# Replacements in a minibinder against a YkgJ family protein

The target is a YkgJ family cysteine cluster protein.

Target sequence: MEVVLDCLKIKCHKCCEETEMQLSKSDIKRIEKLGYKADEFSEVKDGVRVLKNVDGKCFFLKDGKCSIYESRPFGCRLYPVVWDVERKRAVVHDFCPLASSVSKITLKKVERALKKHILSIFDEL

Starting binder: GEEQIREFRRYRRRFRELQPLSKKERIRELRKLSKRVRRLMREVRREMRREGGRDPDKMMLLKDLRDLMMKINFQLMPGMLKTDRPDNQ

Backbone model:
């Protein structure tokens, strides 16, 4: 499941700048199958494993695009849809230049999966 | 038990008390609080494993602790955790 946007067509990589995307164990295993070690691309901050940045950019951002696009963390697949902790619902993060193209139908389709993913990360702390 | 519930309520109150602080001070104090909440979560989980894993009060406490951790993490490292409030104040 993913939110499909034309980021590559507009050569946008804002979601990969200064990101601290939370990673599930499933995300870690999927990326390790590509030949990476977990501590190479991620670190534990305040009990949660998150993507590393190199010079303010995601470890996997190379030449303006994600070098592991087909194996992206689940949160990156759903971005710009993110979880609002106060409202307990999925919302669109307006930092993304393509945020206005995300429909309410798309939000509803991904909301249950996003909630399940986020809860799994915090249930294992 | 009851001691852990009181401890959770104290951490929840502390989280609320930290909100008016400057961003720099709030982040510093939230990191300290995060460590305490995580320690309590591990403690409760360890006790549940020893006791067979089905204590409803401990399950509810873990859910409450998880919800508090998500609120703390939102302010420390938003990633997938956001609100739609503007930053221009």
């Amino acid at each position: 499941m993913e939110v499909v946007l034309d980021c590559l067509k507009i050569k946008c990589h804002k979601c990969c700048e200064e990101t601290e995307m939370q990673l599930s164990k499933s995300d870690i295993k999927r990326i390790e199958k590509l030949g990476y070690k977990a501590d190479e691309f991620s670190e534990v901050k305040d009990g949660v494993r998150v993507l590393k940045n190199v010079d303010g950019k995601c470890f996997f951002l190379k030449d303006g695009k994600c070098s592991i696009y087909e194996s992206r963390p689940f949160g990156c697949r759903l971005y710009p849809v993110v979880w609002d902790v106060e409202r307990k619902r999925a919302v669109v993060h307006d930092f993304c230049p393509l945020a206005s193209s995300v429909s309410k139908i798309t939000l509803k389709k991904v909301e249950r999966a996003l909630k399940k993913h986020i809860l799994s990360i915090f249930d294992e702390l | 038990g009851e001691e852990q519930i009181r401890e959770f309520r104290r951490y929840r109150r502390r989280f609320r008390e930290l909100q008016p602080l400057s961003k720099k001070e709030r982040i510093r104090e939230l990191r300290k609080l995060s460590k305490r909440v995580r320690r309590l979560m591990r403690e409760v989980r360890r006790e549940m494993r020893r006791e067979g894993g089905r204590d409803p009060d401990k399950m509810m406490l873990l859910k409450d602790l998880r919800d508090l951790m998500m609120k703390i993490n939102f302010q420390l490292m938003p990633g997938m955790l956001k609100t739609d409030r503007p930053d221009n104040q």

Nothing here has been measured: every structure and every effect on binding is a model's prediction.

## M70V

If you try M70V in the binder, what outcome do you anticipate?

Prediction: a decline. The binder's Met70, on helix 3, rests against the target's Leu119 and Phe122. With valine, the binder cannot be placed reliably. A short, branched side chain probably fails to reach this hydrophobic patch.

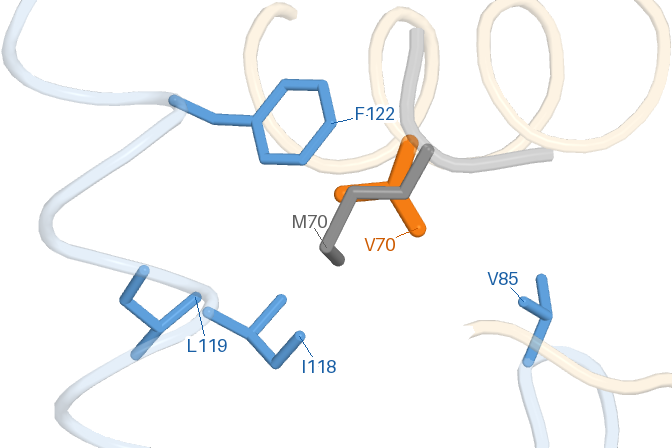
M70V near Val85, Ile118, Leu119 and Phe122, with the old side chain gray, the new one orange and target residues blue. These views use one predicted model apiece and draw its polar contacts as dashes; some don't hold up in repeat predictions, and the text doesn't count them.

## M77H

Up, down or flat: binding after M77H?

Prediction: up. In the loop after helix 3, Met77 lies against the target's Glu20 and Lys45. Histidine keeps those contacts and adds hydrogen bonds to the target's Glu20 and Asp46, so a polar ring seems to suit these acidic neighbors. This becomes the best design so far.

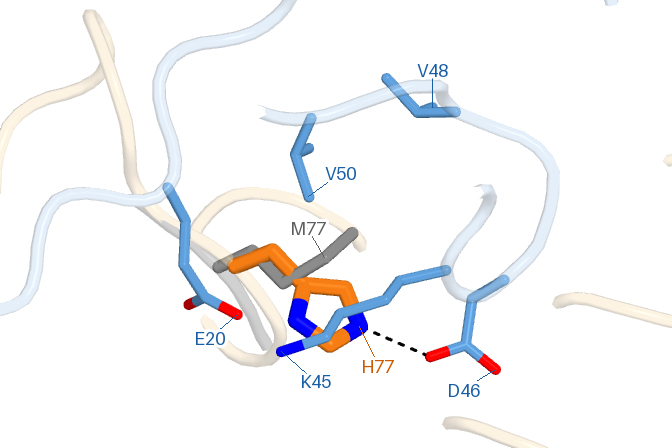
M77H near the target's Glu20, Lys45 and Asp46.

## N73R

What's the verdict on N73R?

Prediction: strongly unfavorable. Asn73, on helix 3, touches the target's Phe122, and arginine leaves no dependable binding pose. A long, charged side chain may be hard to accommodate here.

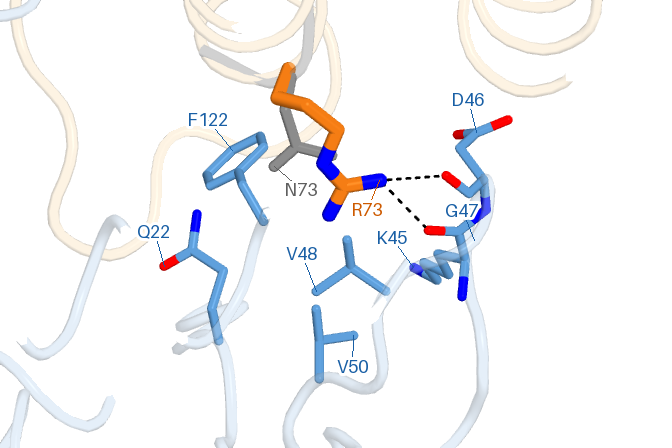
N73R near the target's Gln22, Val48 and Phe122.

## R31K

Is R31K likely to harm binding?

Prediction: no, likely neutral. Arg31, on helix 2, forms a salt bridge with the target's Asp46. Lysine loses the bridge but stays in contact, and its positive charge may be enough. The best design so far keeps arginine.

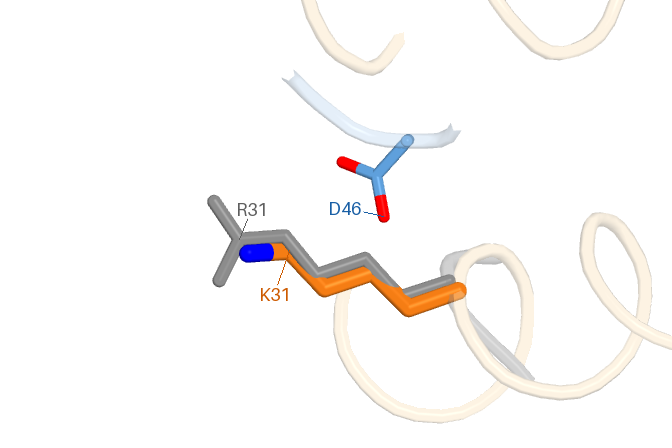
R31K beside the target's Asp46.

## R66V/K82M

Would the R66V/K82M variant hurt the binder's grip?

Prediction: no, it should hold steady. On helix 3, Val66 gives up arginine's salt bridge to the target's Asp123 and most of its contact with Leu119 and Phe122. In the loop, Met82 loses lysine's backbone bonding to the target's Trp83, but escapes a like charge at Arg87 and meets Val85 and Phe122. The pose shifts and the binder's Arg45 bridges to Asp123, so gains may offset losses. Neither replacement is kept.

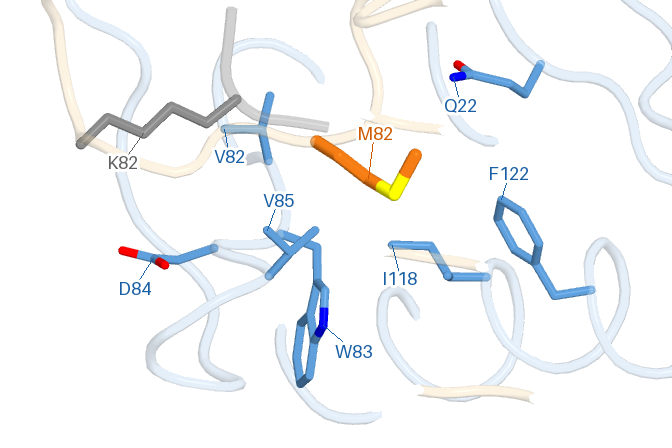
K82M near the target's Trp83, Val85 and Phe122.

## M70T/K71Y

What would you expect from M70T/K71Y?

Prediction: a decline. Met70 covers the target's Ile118, Leu119 and Phe122, while threonine reaches only Phe122. Next door, Tyr71 trades lysine's salt bridge with the target's Glu86 for packing against Val85 and Glu86. Either could be costly, though shortening position 70 echoes M70V.

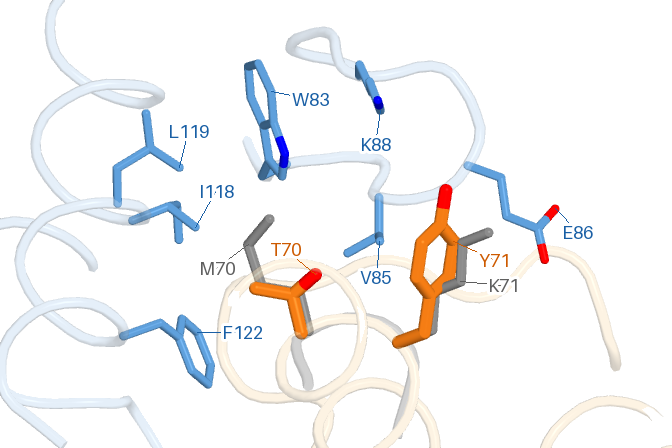
M70T/K71Y near the target's Val85, Glu86, Leu119 and Phe122.

## R42L/D67G

Does binding rise, fall or stay flat after R42L/D67G?

Prediction: it falls sharply. Arg42, on helix 2, only grazes the target's Leu125, and leucine makes no lasting contact. Gly67 removes aspartate's salt bridge to the target's Lys88 and may loosen helix 3, where Arg66 and Met69 also lose contacts. The two effects cannot be separated.

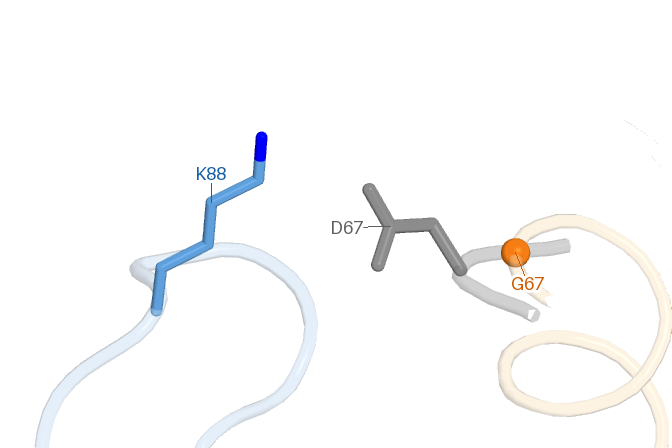
D67G beside the target's Lys88.

## N73H/M80Q

How does N73H/M80Q fare?

Prediction: favorably, with stronger binding. His73 keeps asparagine's contact with the target's Phe122 and adds Val48. In the loop, Gln80 leaves methionine's pocket around the target's Met21, Gly75, His117 and Ile118, and hydrogen-bonds to the backbone of Cys15 and His93. The pose shifts, bringing the binder's Phe74 onto the target's Gln22, Ile118 and Phe122. Neither replacement can take sole credit, and both enter the best design so far.

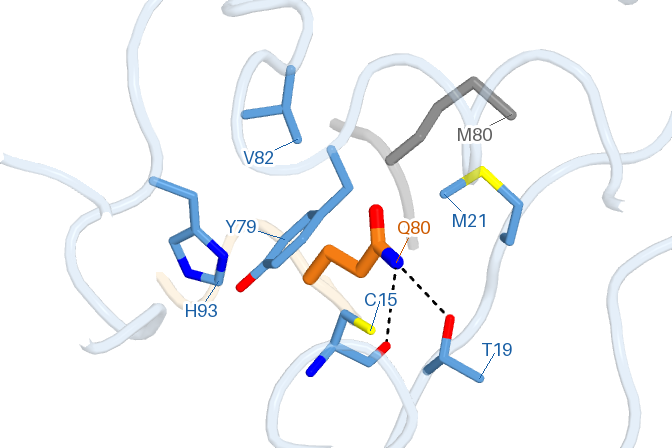
M80Q near the target's Cys15, Thr19 and His93, with the old binder laid onto the new pose.

## F74W/L81V

Is F74W/L81V likely to be harmful?

Prediction: yes. Phe74, on helix 3, nestles against the target's Gln22, Val85, Ile118 and Phe122, but tryptophan holds none of them, perhaps because of its bulk. The pose moves, and loop position 81 switches from the target's Val82 to Ile118.

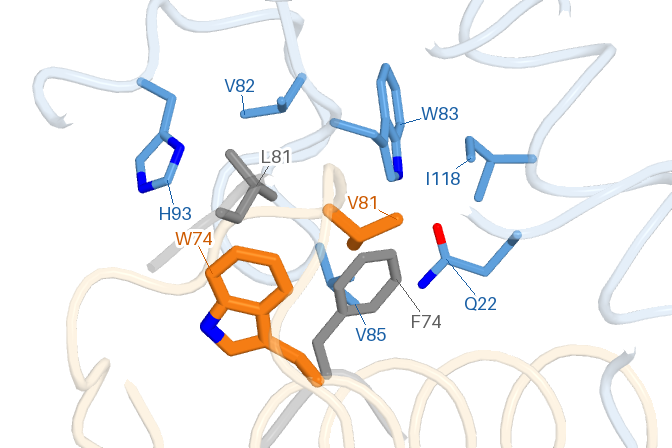
F74W/L81V near the target's Val82, Val85 and Ile118, with the old binder laid onto the new pose.

## R45A/F74W

Would R45A/F74W loosen the binder's hold?

Prediction: yes, it would weaken binding. Alanine cannot make the hydrogen bonds that Arg45, on helix 2, donates to the backbone of the target's Asp123 and Leu125. Of phenylalanine's partners on the target, Trp74 retains only Val85. Both losses plausibly matter.

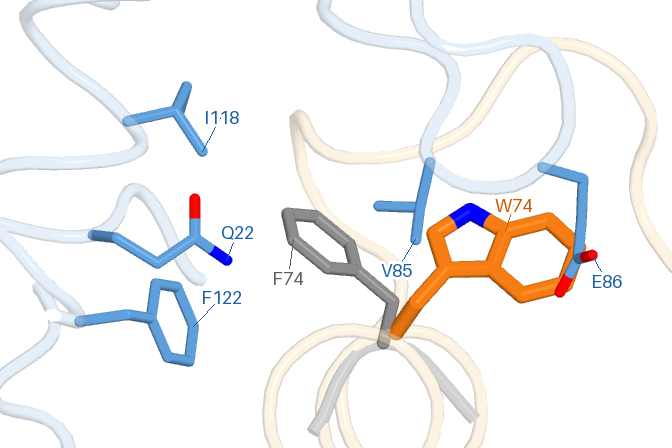
F74W near the target's Gln22, Val85, Ile118 and Phe122.

## R31N/R42Y

If you try R31N/R42Y, what happens to binding?

Prediction: a decline. Asn31 loses the salt bridge and scarcely reaches the target's Asp46, while Tyr42 loses arginine's faint touch on Leu125. The binder's Ser34 and His73 gain hydrogen bonds to Asp46, apparently without making up the difference.

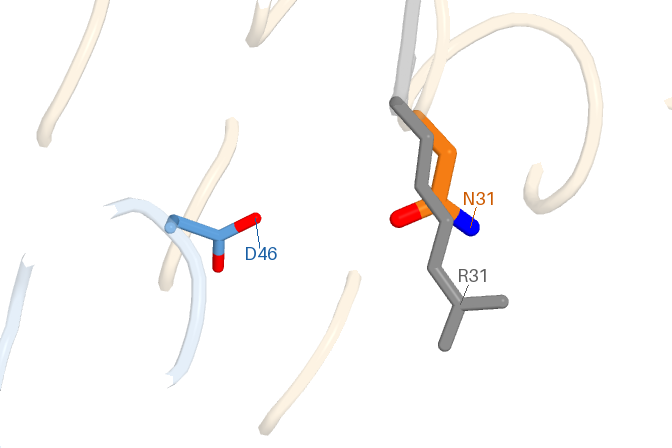
R31N beside the target's Asp46.

## Q80M/T83G

Up, down or flat after Q80M/T83G?

Prediction: up, by a large margin. The pose shifts, and Met80 exchanges glutamine's contacts for the pocket formed by the target's Met21, Gly75, Leu114, His117 and Ile118. Its backbone bonds to the target's Gln22 and Trp83. Thr83 had no stable contact and Gly83 only brushes the target's Asp84, Val85 and Glu86, but its flexibility may help the loop settle. The binder's Asp67 and Lys71 also regain salt bridges lost with N73H/M80Q.

Burying methionine is an appealing explanation, though this variant does not isolate it. Both replacements join the best design so far.

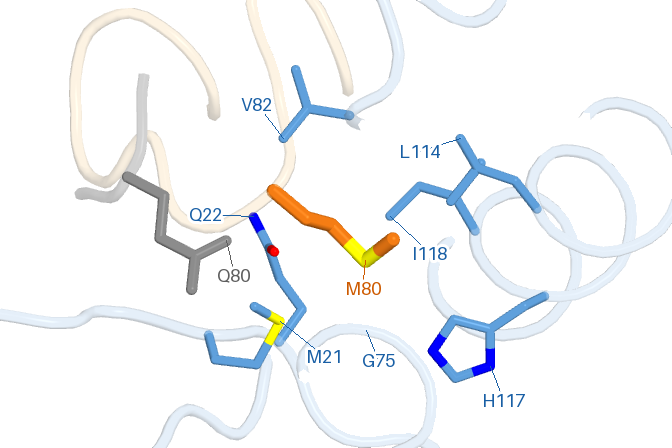
Q80M near the target's Met21, Leu114, His117 and Ile118, with the old binder laid onto the new pose.

## F74Y/K82M

What's the verdict on F74Y/K82M?

Prediction: no real change. In this pose, Phe74 only skims the target's Val85, as does tyrosine. Met82 preserves lysine's packing on the target's Val82 and Val91 and its backbone bonds to Trp83 and Val85, and adds His93. Positive charge seems dispensable here. Neither replacement is kept.

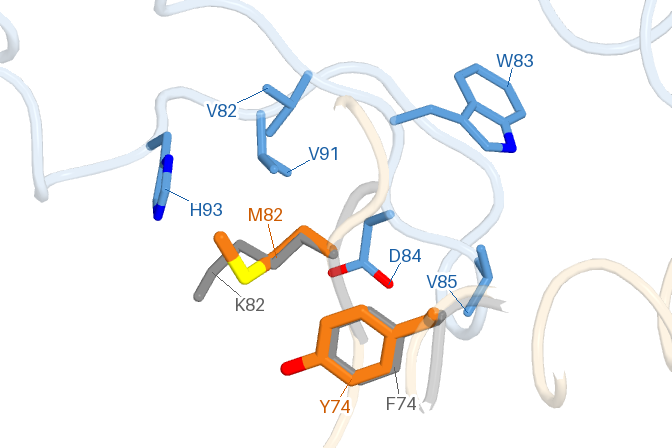
F74Y/K82M near the target's Val82, Val85, Val91 and His93.

## M41Y/M80L

Is M41Y/M80L likely to harm binding?

Prediction: yes, likely harmful. On helix 2, Tyr41 swaps methionine's packing against the target's Leu125 for a hydrogen bond to Asp123. Leu80 stays in the pocket with its backbone bonds intact, losing the target's His117 and gaining Val82. These modest changes do not reveal which replacement is responsible.

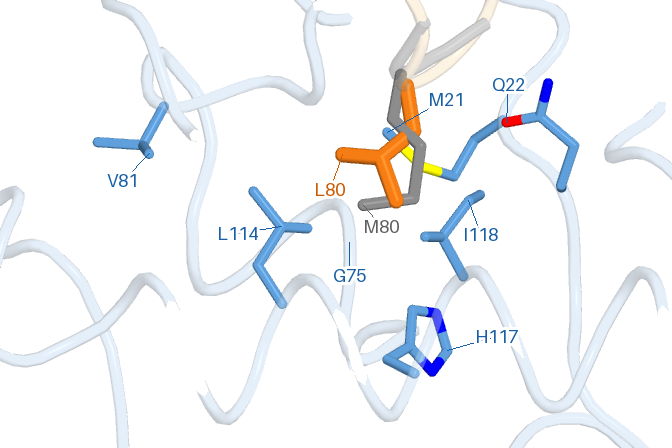
M80L near the target's Met21, Leu114, His117 and Ile118.

## S34Q/F74Y

Would S34Q/F74Y hurt the grip?

Prediction: yes, it would weaken. On helix 2, Gln34 presses against the target's Asp46, which serine hardly reaches, while the binder's Arg38 loses its packing on Asp46 and Gly47. Tyr74 again just skims the target's Val85. Since tyrosine was tolerated alongside K82M, crowding by glutamine is the likelier cause.

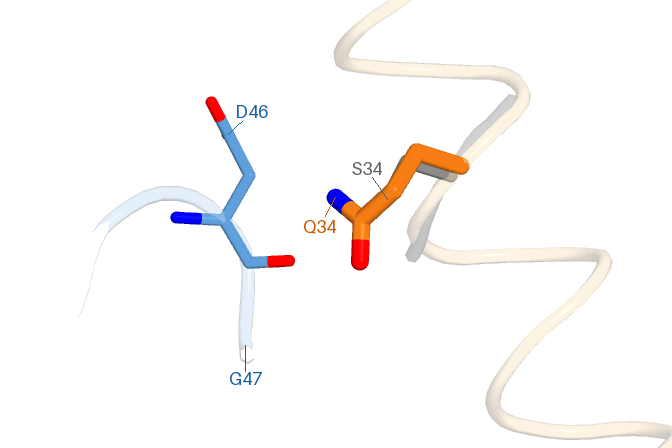
S34Q near the target's Asp46 and Gly47.

## L76I/K82E

What outcome do you anticipate for L76I/K82E?

Prediction: a steep decline. On helix 3, Ile76 loses most of leucine's contact with the target's Asp46. Glu82 loses lysine's packing and its backbone bonds to the target's Trp83 and Val85, and the salt bridges from the binder's Asp67 and Lys71 disappear. Methionine was tolerated at position 82, so negative charge near the target's Asp84 may be the trouble, although isoleucine could contribute.

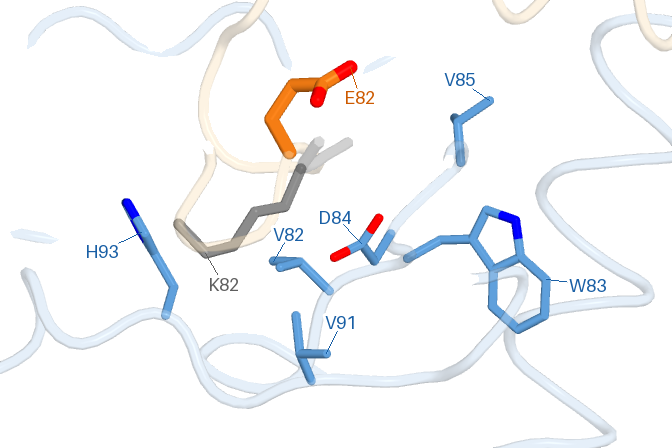
K82E near the target's Trp83, Asp84 and Val85.

## R31T/F74I

Which way does binding go after R31T/F74I?

Prediction: down. Thr31 gives up the salt bridge to the target's Asp46. Ile74 makes firmer contact with the target's Val85, but the binder's Lys71 loses packing on Val85 and Glu86. As with Asn31, a short, neutral residue at position 31 accompanies a decline, again in a pair.

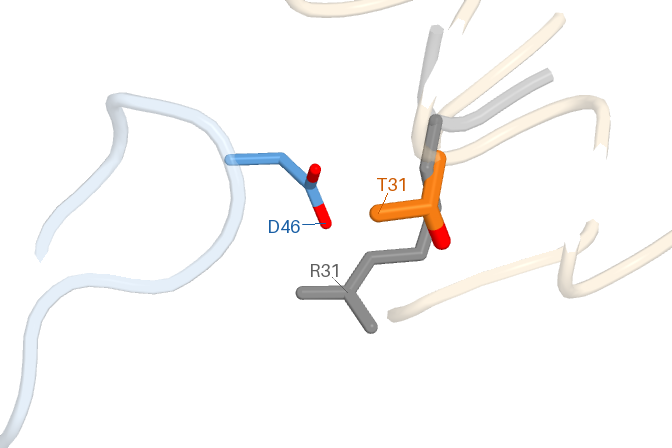
R31T beside the target's Asp46.

## The overall best design

The best design comes from the Q80M/T83G variant and is predicted to bind far better than the starting one. It carries N73H/M77H/T83G, with position 80 back at methionine.

Final binder: GEEQIREFRRYRRRFRELQPLSKKERIRELRKLSKRVRRLMREVRREMRREGGRDPDKMMLLKDLRDLMMKIHFQLHPGMLKGDRPDNQ

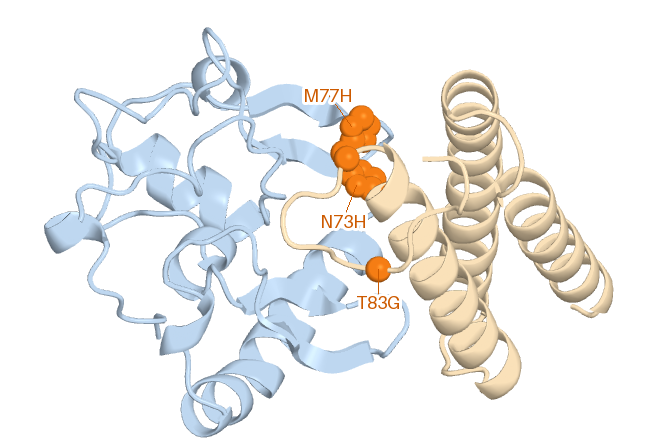
The final complex, with the target pale blue, the binder pale orange and the side chains that differ from the start as orange spheres.

## What this target wants from a binder

The predictions favor hydrophobic side chains with reach. The binder's Met70 and Leu81 cover the patch around the target's Val85 and Phe122, while Met80 fills the pocket between Met21 and Ile118. Binder positions 80 and 82 also pair their backbones with the target's strand at Trp83. Lysine or methionine suits position 82, and glycine at 83 may help the loop fit.

Around this core, the predictions favor polar partners. The binder's His77 hydrogen-bonds to the target's Glu20 and Asp46, the clearest single gain, and His73 fits against Val48 and Phe122. A long, positive residue at binder position 31 complements the target's Asp46, while the binder's Arg38 and Arg45 bond to target backbone. The binder's Asp67 and Lys71 match the target's Lys88 and Glu86.

The predictions argue most directly against valine at binder position 70 and arginine at 73. On evidence from paired replacements only, they also discourage threonine at 70, short neutral residues at 31, glutamine at 34, glycine at 67, tryptophan at 74 and glutamate at 82.